The binder covers a surface made of a strand near the start of the target chain, neighbouring helices and the loops around them, with hydrophobic side chains at one end and many arginines and lysines at the other. The target is an addiction module antitoxin from Gammaproteobacteria, possibly a single domain of it, and the binder is a 71-residue minibinder.

Target sequence: MIVRYSDAFKRQLKRLSRRYRRIRSDVQPLLDQLCDGATPGDRIQVRGHVLYKVRVKNSDATRGKSGGYRIIYYLQTESERLLVAIYSKSDQGDIPHEILLEIIEQDD

Starting binder sequence: NDQEAYEEMMKHMSPRGRRKQLIRDDVALEAWLKTNVLASRVKSSAAKAAIRKAVEKEAKAKLKRLLAAVQ

This is the structural model for those sequences.
């Protein structure tokens, strides 16, 4: 199984990592599931593309039960997974579908 | 909360100390991403371990170079 990251995902992850020290350990189980071929999360359809949205616990924010991460990924092929976006629920609502499409199209 | 604790710690660092901490954070994140990308392409736990070790060695060397260059 091949796991890849969009440029947008990398930038978002870097920004979040400066605020949340445990982000790597919080996200690692999802990466392991994707590498094993699992497709966790809720399916969302964006103009003919099937994406998945996963809720991931934010251990740095859970002391007050305030929020978690949302991770969007895309099944590019049977053997490829693209991590499209990551955000914290406390920072923003859902990413517009048009933005998700732009990220997928710009991924190289 | 943990966000406030981190920001408070960073606020009390010197500008040079903050630059060094950001370099450590960036290098660790880049190494983590590289390990996960490369390890996803192999199935053997031995191959995954070898990848992790090689990436960690590269990251340690990069970190030493970058920290030595901080003004």

Every structure and every change in binding described here is computed from a modelled interface, and none is measured. Each step mutates the working design, the best binder found so far, and is compared with it.

Problem 1. What does Asp26Trp, in the binder's second helix, do to the starting design?

Solution. Predicted binding is far weaker, and the mutation is discarded. Binder Asp26 forms salt bridges with target Lys14 and Arg18. Tryptophan removes the negative charge and puts a bulky ring in its place. The variant cannot be placed reliably on the target, so it is unclear whether charge or size is to blame.

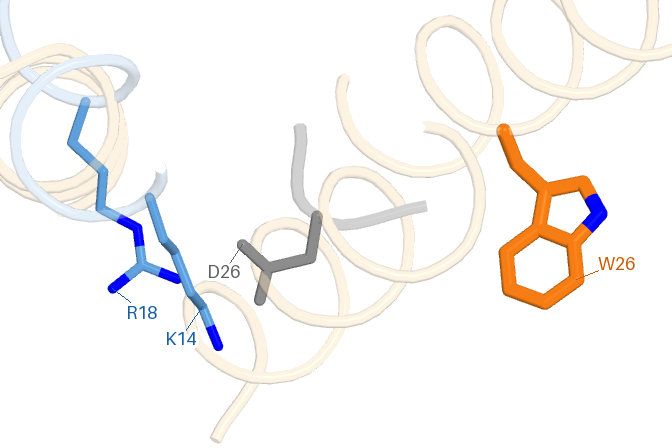
Asp26Trp is laid onto the earlier design's pose near target Lys14 and Arg18, with the old side chain in gray, the new one in orange and target residues in blue. These views use one predicted model apiece and draw its polar contacts as dashes; a bond that most other predictions lack is treated as absent in the text.

Problem 2. Further along the same helix, how does Leu33Met fare?

Solution. The predicted effect is positive, and Met33 enters the working design. Binder Leu33 rests against target Tyr5 and Leu13. Methionine keeps these contacts, and the residue gains a hydrogen bond to Tyr5 involving the backbone, although binder Trp32 loses its packing against target Gln28. An unbranched, flexible side chain may let the helix settle more comfortably on this hydrophobic patch.

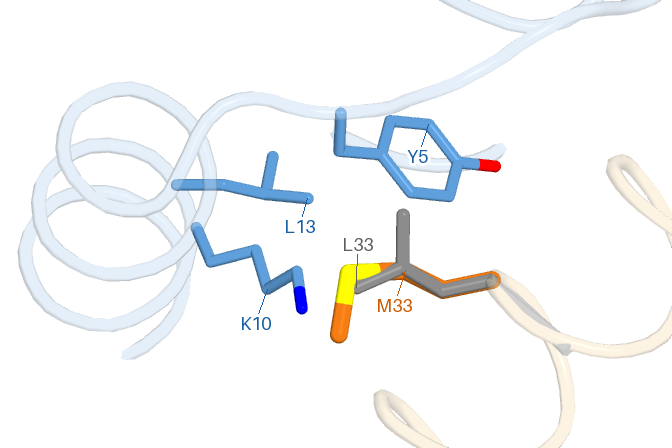
Leu33Met is shown with target Tyr5, Lys10 and Leu13.

Problem 3. What follows from Ser40Asp, also in the second helix?

Solution. Predicted affinity decreases sharply, so serine stays. Binder Ser40 hydrogen-bonds to the backbone of target Met1 and Val3 and nestles against Ile2 and Val3. Aspartate gives all this up and lies against target Cys35, while binder Met33 loses its hydrogen bond to target Tyr5. Serine can donate a hydrogen bond and a charged aspartate side chain cannot, which probably matters this close to the target's backbone.

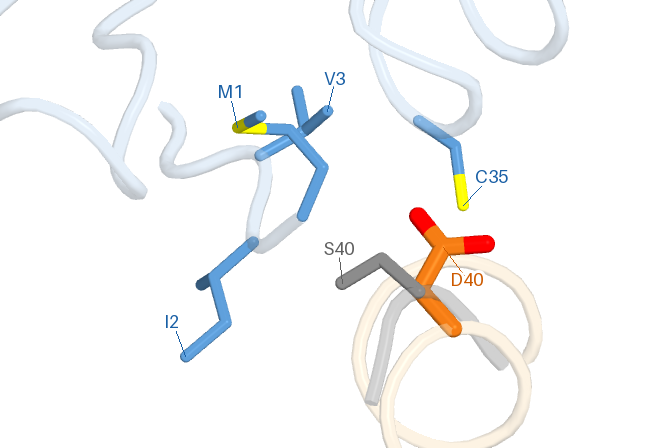
Ser40Asp is shown with target Met1, Ile2, Val3 and Cys35.

Problem 4. How does the binder respond to Asn36Met?

Solution. The variant is a poorer predicted binder and is set aside. Binder Asn36 hydrogen-bonds to target Gln28 and touches Leu31. Methionine contacts both residues but cannot replace the amide's bond, and the bond between binder Met33 and target Tyr5 also disappears. Hydrophobic contact seems to be insufficient compensation here.

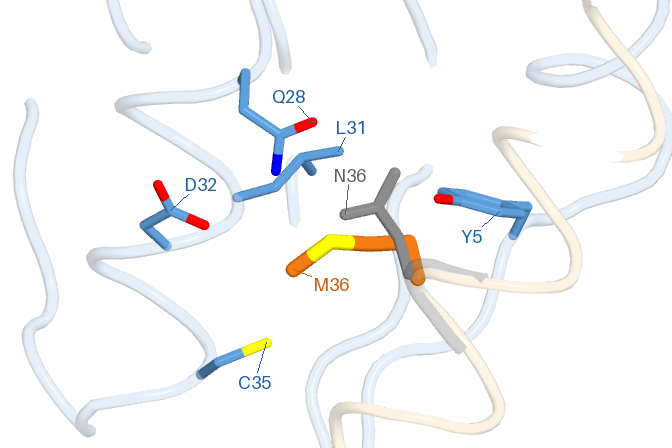
Asn36Met is shown with target Tyr5, Gln28, Leu31, Asp32 and Cys35.

Problem 5. Asp25Asn exchanges an acid for its amide in the second helix. What is the effect?

Solution. Predicted affinity increases, and Asn25 is carried forward. Binder Asp25 has a salt bridge with target Arg21, whereas asparagine only grazes target Ser17 and Arg18. Binder Asp26 also loses its salt bridge to target Lys14.

The gains appear in the binder's first helix. Its Asp2 forms a backbone hydrogen bond with target Arg21, its Tyr6 bonds to the backbone of target Arg18, and its Gln3 trades packing on target Arg19 and Arg21 for Asp60. Releasing Arg21 may allow this helix to sit better, so a salt bridge has to be judged together with its surroundings.

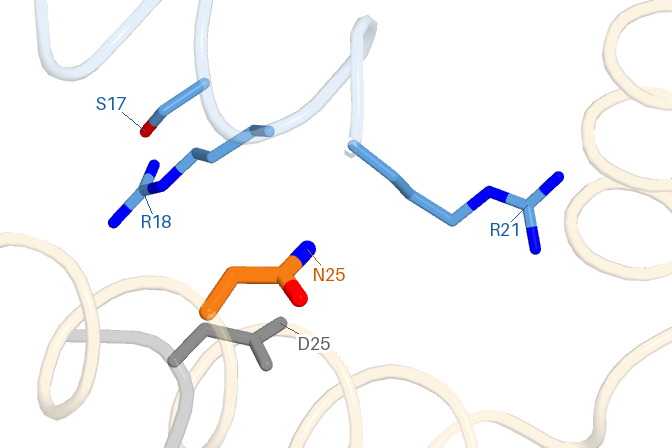
Asp25Asn is shown with target Ser17, Arg18 and Arg21.

Problem 6. What happens when Leu22Tyr/Ala28Tyr adds two aromatic rings to the second helix?

Solution. Predicted binding is stronger, and both tyrosines join the working design. Binder Tyr22 lies against target Arg18, as leucine does, and binder position 28 only brushes target Arg24 before and after. Nearby, binder Asn25 gains a hydrogen bond to target Ser17 and closer contact with Ser17 and Arg18, while binder Met33 loses touch with target Lys10. Aromatic rings often pair well with arginine, but neither mutation is tested alone, so the credit belongs to the pair.

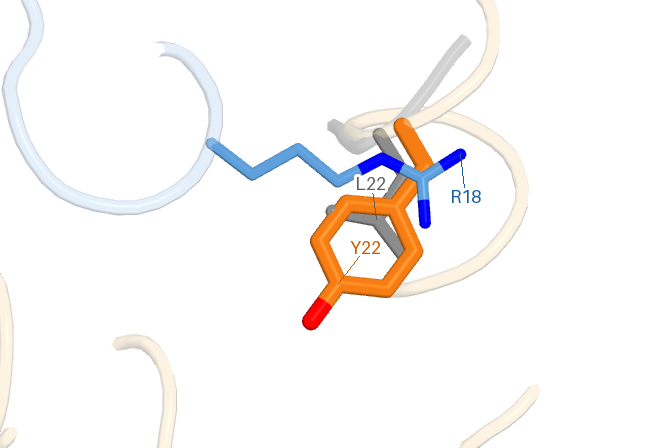
Leu22Tyr is shown with target Arg18.

Problem 7. Gln3Asn/Trp32Tyr changes one residue in each of the first two helices. How does it compare?

Solution. The predicted effect is strongly negative, and neither mutation is kept. Binder Gln3 hydrogen-bonds to the backbone of target Arg19 and touches Tyr20 and Asp60. Binder Trp32 spreads over target Arg24, Val27, Gln28 and Leu31 and hydrogen-bonds to Gln28. Both replacements are chemically similar but smaller, and may fall short of these partners. With no dependable pose for the variant, the damage cannot be assigned to either.

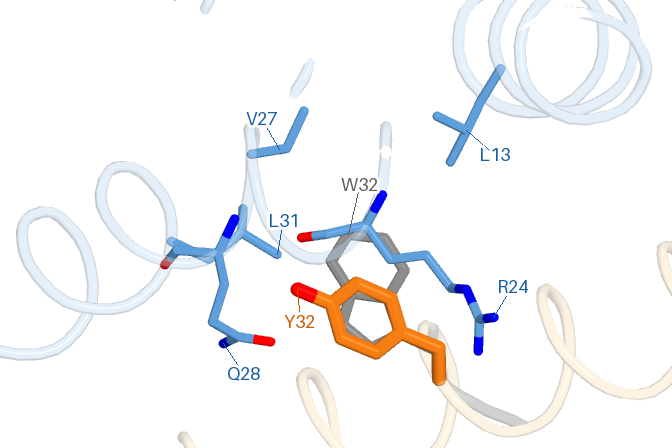
Trp32Tyr is laid onto the earlier design's pose among target Leu13, Arg24, Val27, Gln28 and Leu31.

Problem 8. Does Val37Ala, in the second helix, make a difference?

Solution. The mutation is predicted to be harmless, but brings no gain, and valine remains. Binder Val37 leans on target Tyr5, while alanine scarcely reaches Tyr5 or Val3. The valine's contact apparently contributes little.

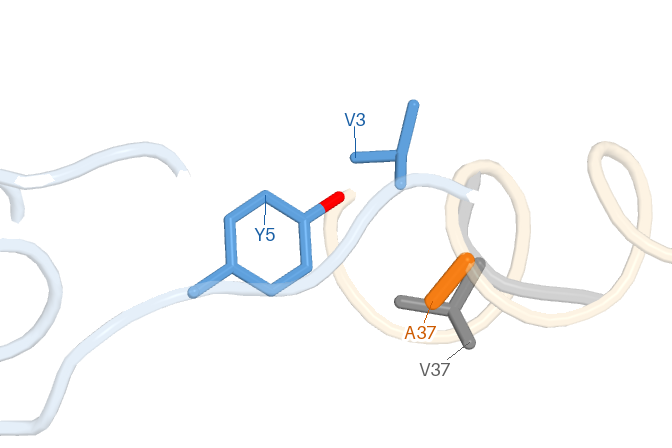
Val37Ala is shown with target Val3 and Tyr5.

Problem 9. What does Asn36Asp do to the working design?

Solution. Predicted binding is weaker, so asparagine is retained. Binder Asp36 still touches target Leu31, but hydrogen-bonds to target Tyr5 instead of Gln28. Binder Met33 loses its own bond to Tyr5 while regaining contact with target Lys10, and binder Ser40 slips off target Val3. Methionine and aspartate at position 36 both forfeit the Gln28 bond, which suggests that the neutral amide helps hold this stretch in place.

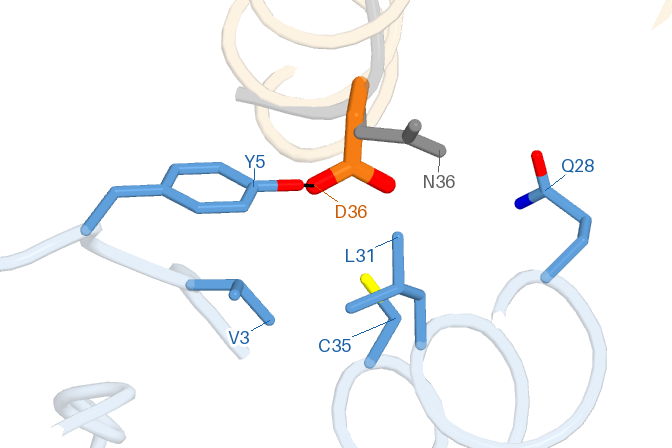
Asn36Asp is shown with target Val3, Tyr5, Gln28, Leu31 and Cys35.

Problem 10. What comes of placing two acids in the second helix with Asn25Asp/Val37Glu?

Solution. This is a much poorer predicted binder, and the pair is dropped. Binder Asp25 recovers the salt bridge with target Arg21 but gives up asparagine's contacts with Ser17 and Arg18. Binder Tyr6 loses its bond to the backbone of target Arg18, and binder Gln3 moves from target Tyr20 and Asp60 to Arg21. Binder Glu37 only skims target Val3, Arg4 and Tyr5. The first helix's changes largely reverse those of step 5, which casts suspicion on Asp25, though the glutamate may share responsibility.

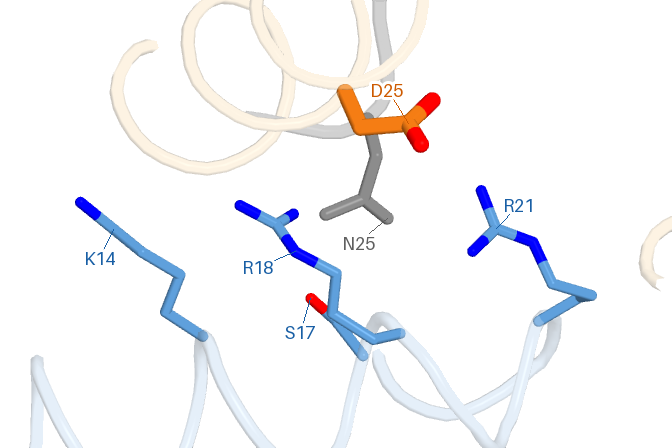
Asn25Asp is shown with target Lys14, Ser17, Arg18 and Arg21.

Problem 11. What is the effect of Thr35Ile, in the second helix?

Solution. Predicted affinity is essentially unchanged, and threonine stays. Neither side chain at binder position 35 makes lasting contact with the target, so the added hydrophobic bulk presumably has nothing to act on.

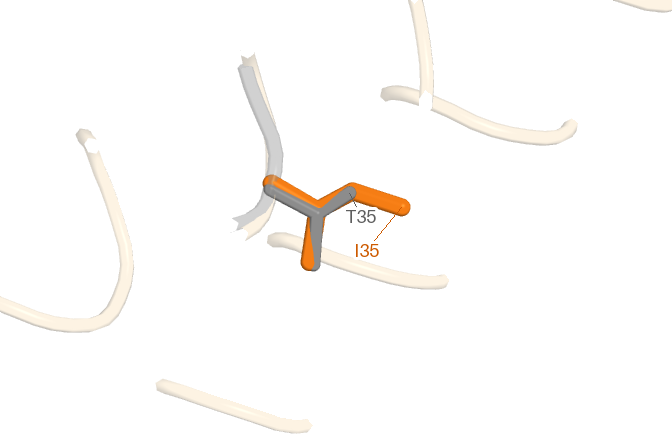
Thr35Ile is shown with no target residue close enough to be drawn.

Problem 12. In the first helix, how does Tyr6Gln fare?

Solution. The mutation is predicted to be harmful and is rejected. Binder Tyr6 hydrogen-bonds to the backbone of target Arg18 and lies against Arg19 and Arg21. Glutamine keeps only the Arg21 contact. This step alone cannot tell whether the ring or its hydroxyl is the greater loss.

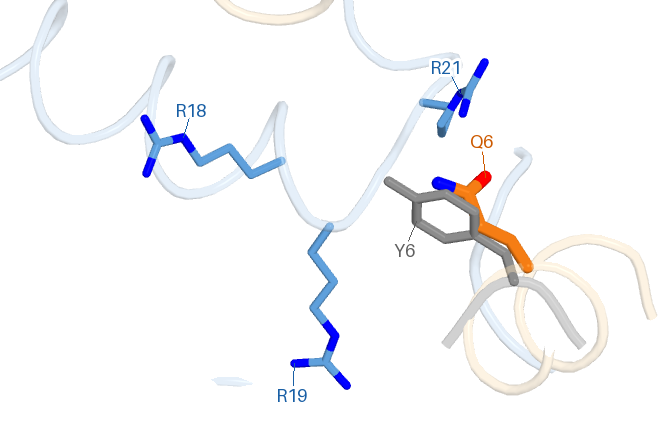
Tyr6Gln is shown with target Arg18, Arg19 and Arg21.

Problem 13. What happens with Trp32Met, in the second helix?

Solution. Predicted affinity falls steeply, and tryptophan keeps its place. Binder Met32 reaches target Arg24 and Leu31, but loses Val27 and both the packing and the hydrogen bond with Gln28. Binder Asn25 also loosens from target Ser17 and Arg18, bonding to the Ser17 backbone instead, and new contact between binder Tyr28 and target Arg24 does not make up the loss. The broad indole ring, with its hydrogen-bond donor, appears to anchor the helix. This mutation also makes position 32 a plausible contributor to the result of step 7.

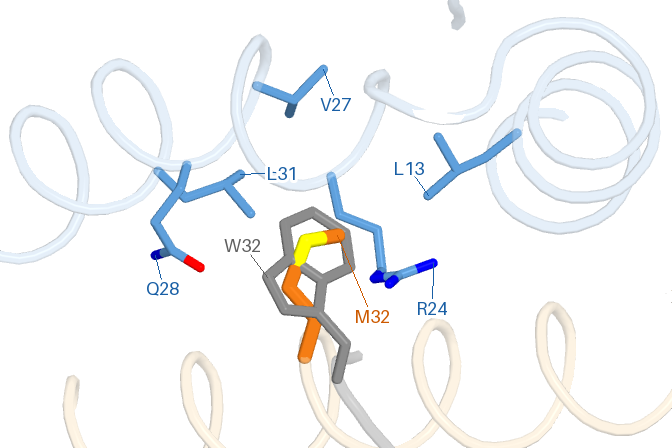
Trp32Met is shown with target Leu13, Arg24, Val27, Gln28 and Leu31.

Problem 14. Tyr6Phe removes a hydroxyl from the first helix. What follows?

Solution. The predicted effect is neutral, and the working design keeps tyrosine. Like glutamine, binder Phe6 touches target Arg21 and loses both the Arg18 hydrogen bond and the Arg19 contact. Since only glutamine carries a penalty, the aromatic ring probably matters more than the hydroxyl, perhaps through its flat face meeting the arginine.

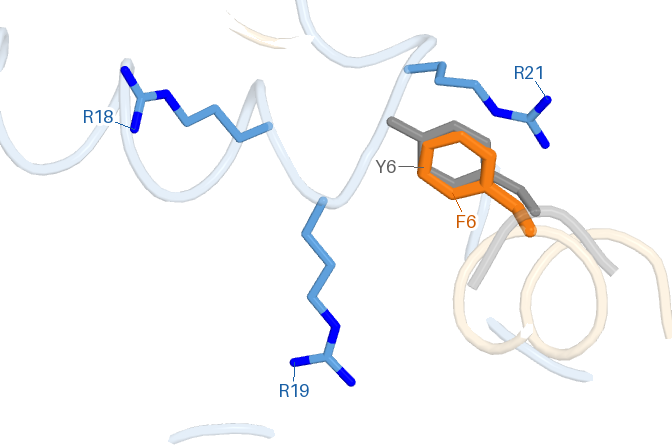
Tyr6Phe is shown with target Arg18, Arg19 and Arg21.

Problem 15. How does Tyr6Lys/Asp26Ser, spanning both helices, affect the design?

Solution. Predicted binding is much weaker, and both mutations are discarded. Binder Lys6 has no stable contact with the target. Binder Ser26 loses the aspartate's salt bridge with target Arg18 and hardly touches Lys14. Binder Gln3 also leaves target Asp60, and binder Asn25 leaves target Arg18. Adding a positive charge and removing a negative one should both be unfavorable beside this basic surface, but their shares cannot be separated.

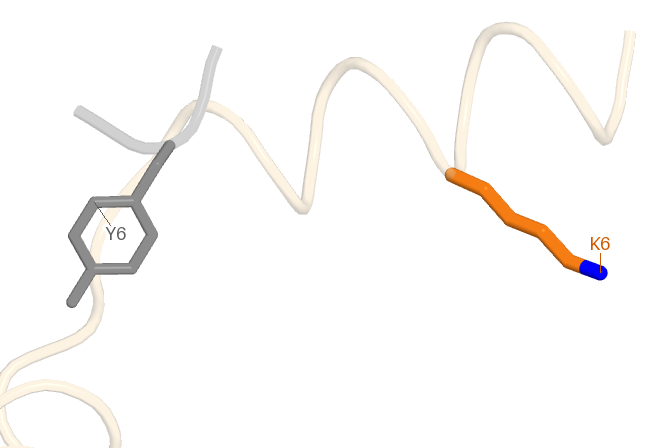
Tyr6Lys is shown with the old binder laid onto the new pose and no target residue close enough to be drawn.

Problem 16. What does Arg41Val do in the second helix?

Solution. Predicted affinity holds about level, so arginine is left in place. Both side chains at binder position 41 rest on target Ile2. The contact seems to need only some nonpolar surface, which either valine or the stem of arginine can supply.

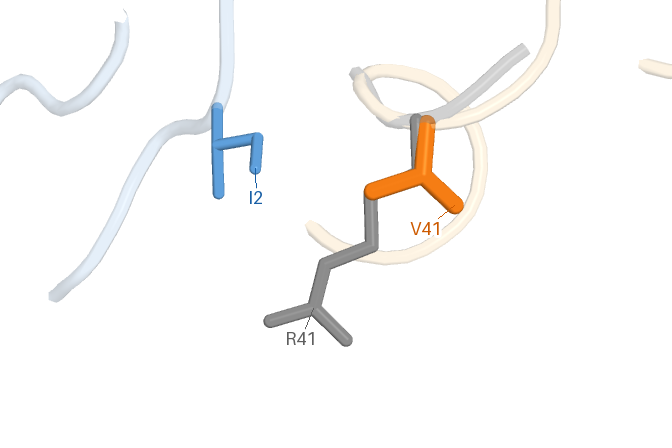
Arg41Val is shown with target Ile2.

Problem 17. Val37Thr swaps a methyl group for a hydroxyl. What is the result?

Solution. The variant is about as good a predicted binder as the working design, which stays as it is. Binder Thr37 exchanges valine's packing on target Tyr5 for a hydrogen bond to the backbone of Val3, and binder Met33 regains contact with target Lys10. Together with the alanine result, this suggests that the position accepts several small side chains.

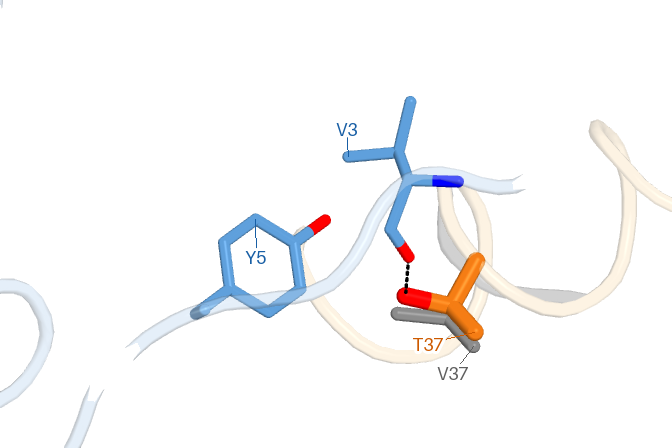
Val37Thr is shown with target Val3 and Tyr5.

The best design overall is the one reached in step 6, carrying Leu22Tyr/Asp25Asn/Ala28Tyr/Leu33Met. Its predicted binding is far stronger than that of the starting design, and its interface is modelled with confidence.

Final binder sequence: NDQEAYEEMMKHMSPRGRRKQYIRNDVYLEAWMKTNVLASRVKSSAAKAAIRKAVEKEAKAKLKRLLAAVQ

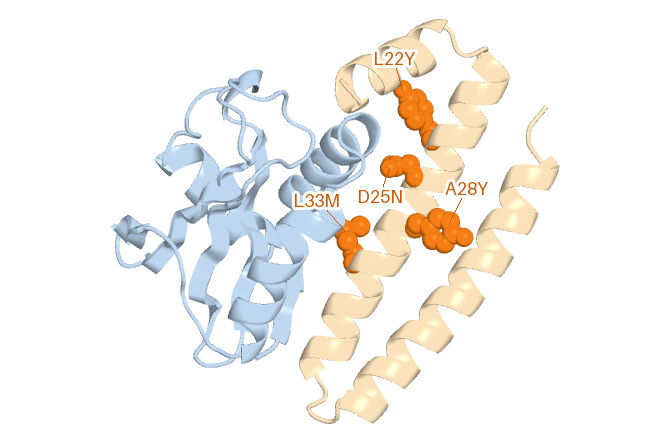
The whole final complex is shown with the target in pale blue, the binder in pale orange and the side chains that differ from the start as orange spheres.

For this target, the predictions favor a helix anchored by tryptophan at binder position 32, covering target Arg24, Val27, Gln28 and Leu31. Beside it they favor methionine at 33 against target Tyr5 and Leu13, asparagine at 36 bonding to target Gln28, and serine at 40 against the backbone of the target's strand.

On the basic end, they favor aspartate at binder position 26 facing target Lys14 and Arg18, but neutral asparagine at 25 beside target Ser17. An aromatic ring is preferred at binder position 6 against target Arg21, and the tyrosines at 22 and 28 are supported as a pair. Binder positions 35, 37 and 41 tolerate the single mutations tried.

The changes predicted to be worth avoiding are shrinking Trp32, removing the ring at 6, replacing Asp26 with a bulky neutral residue, losing the amide at 36, and placing acids at 25, 36 or 40. Although the target is rich in positive charge, the modelled interface favors negative charge only in particular places.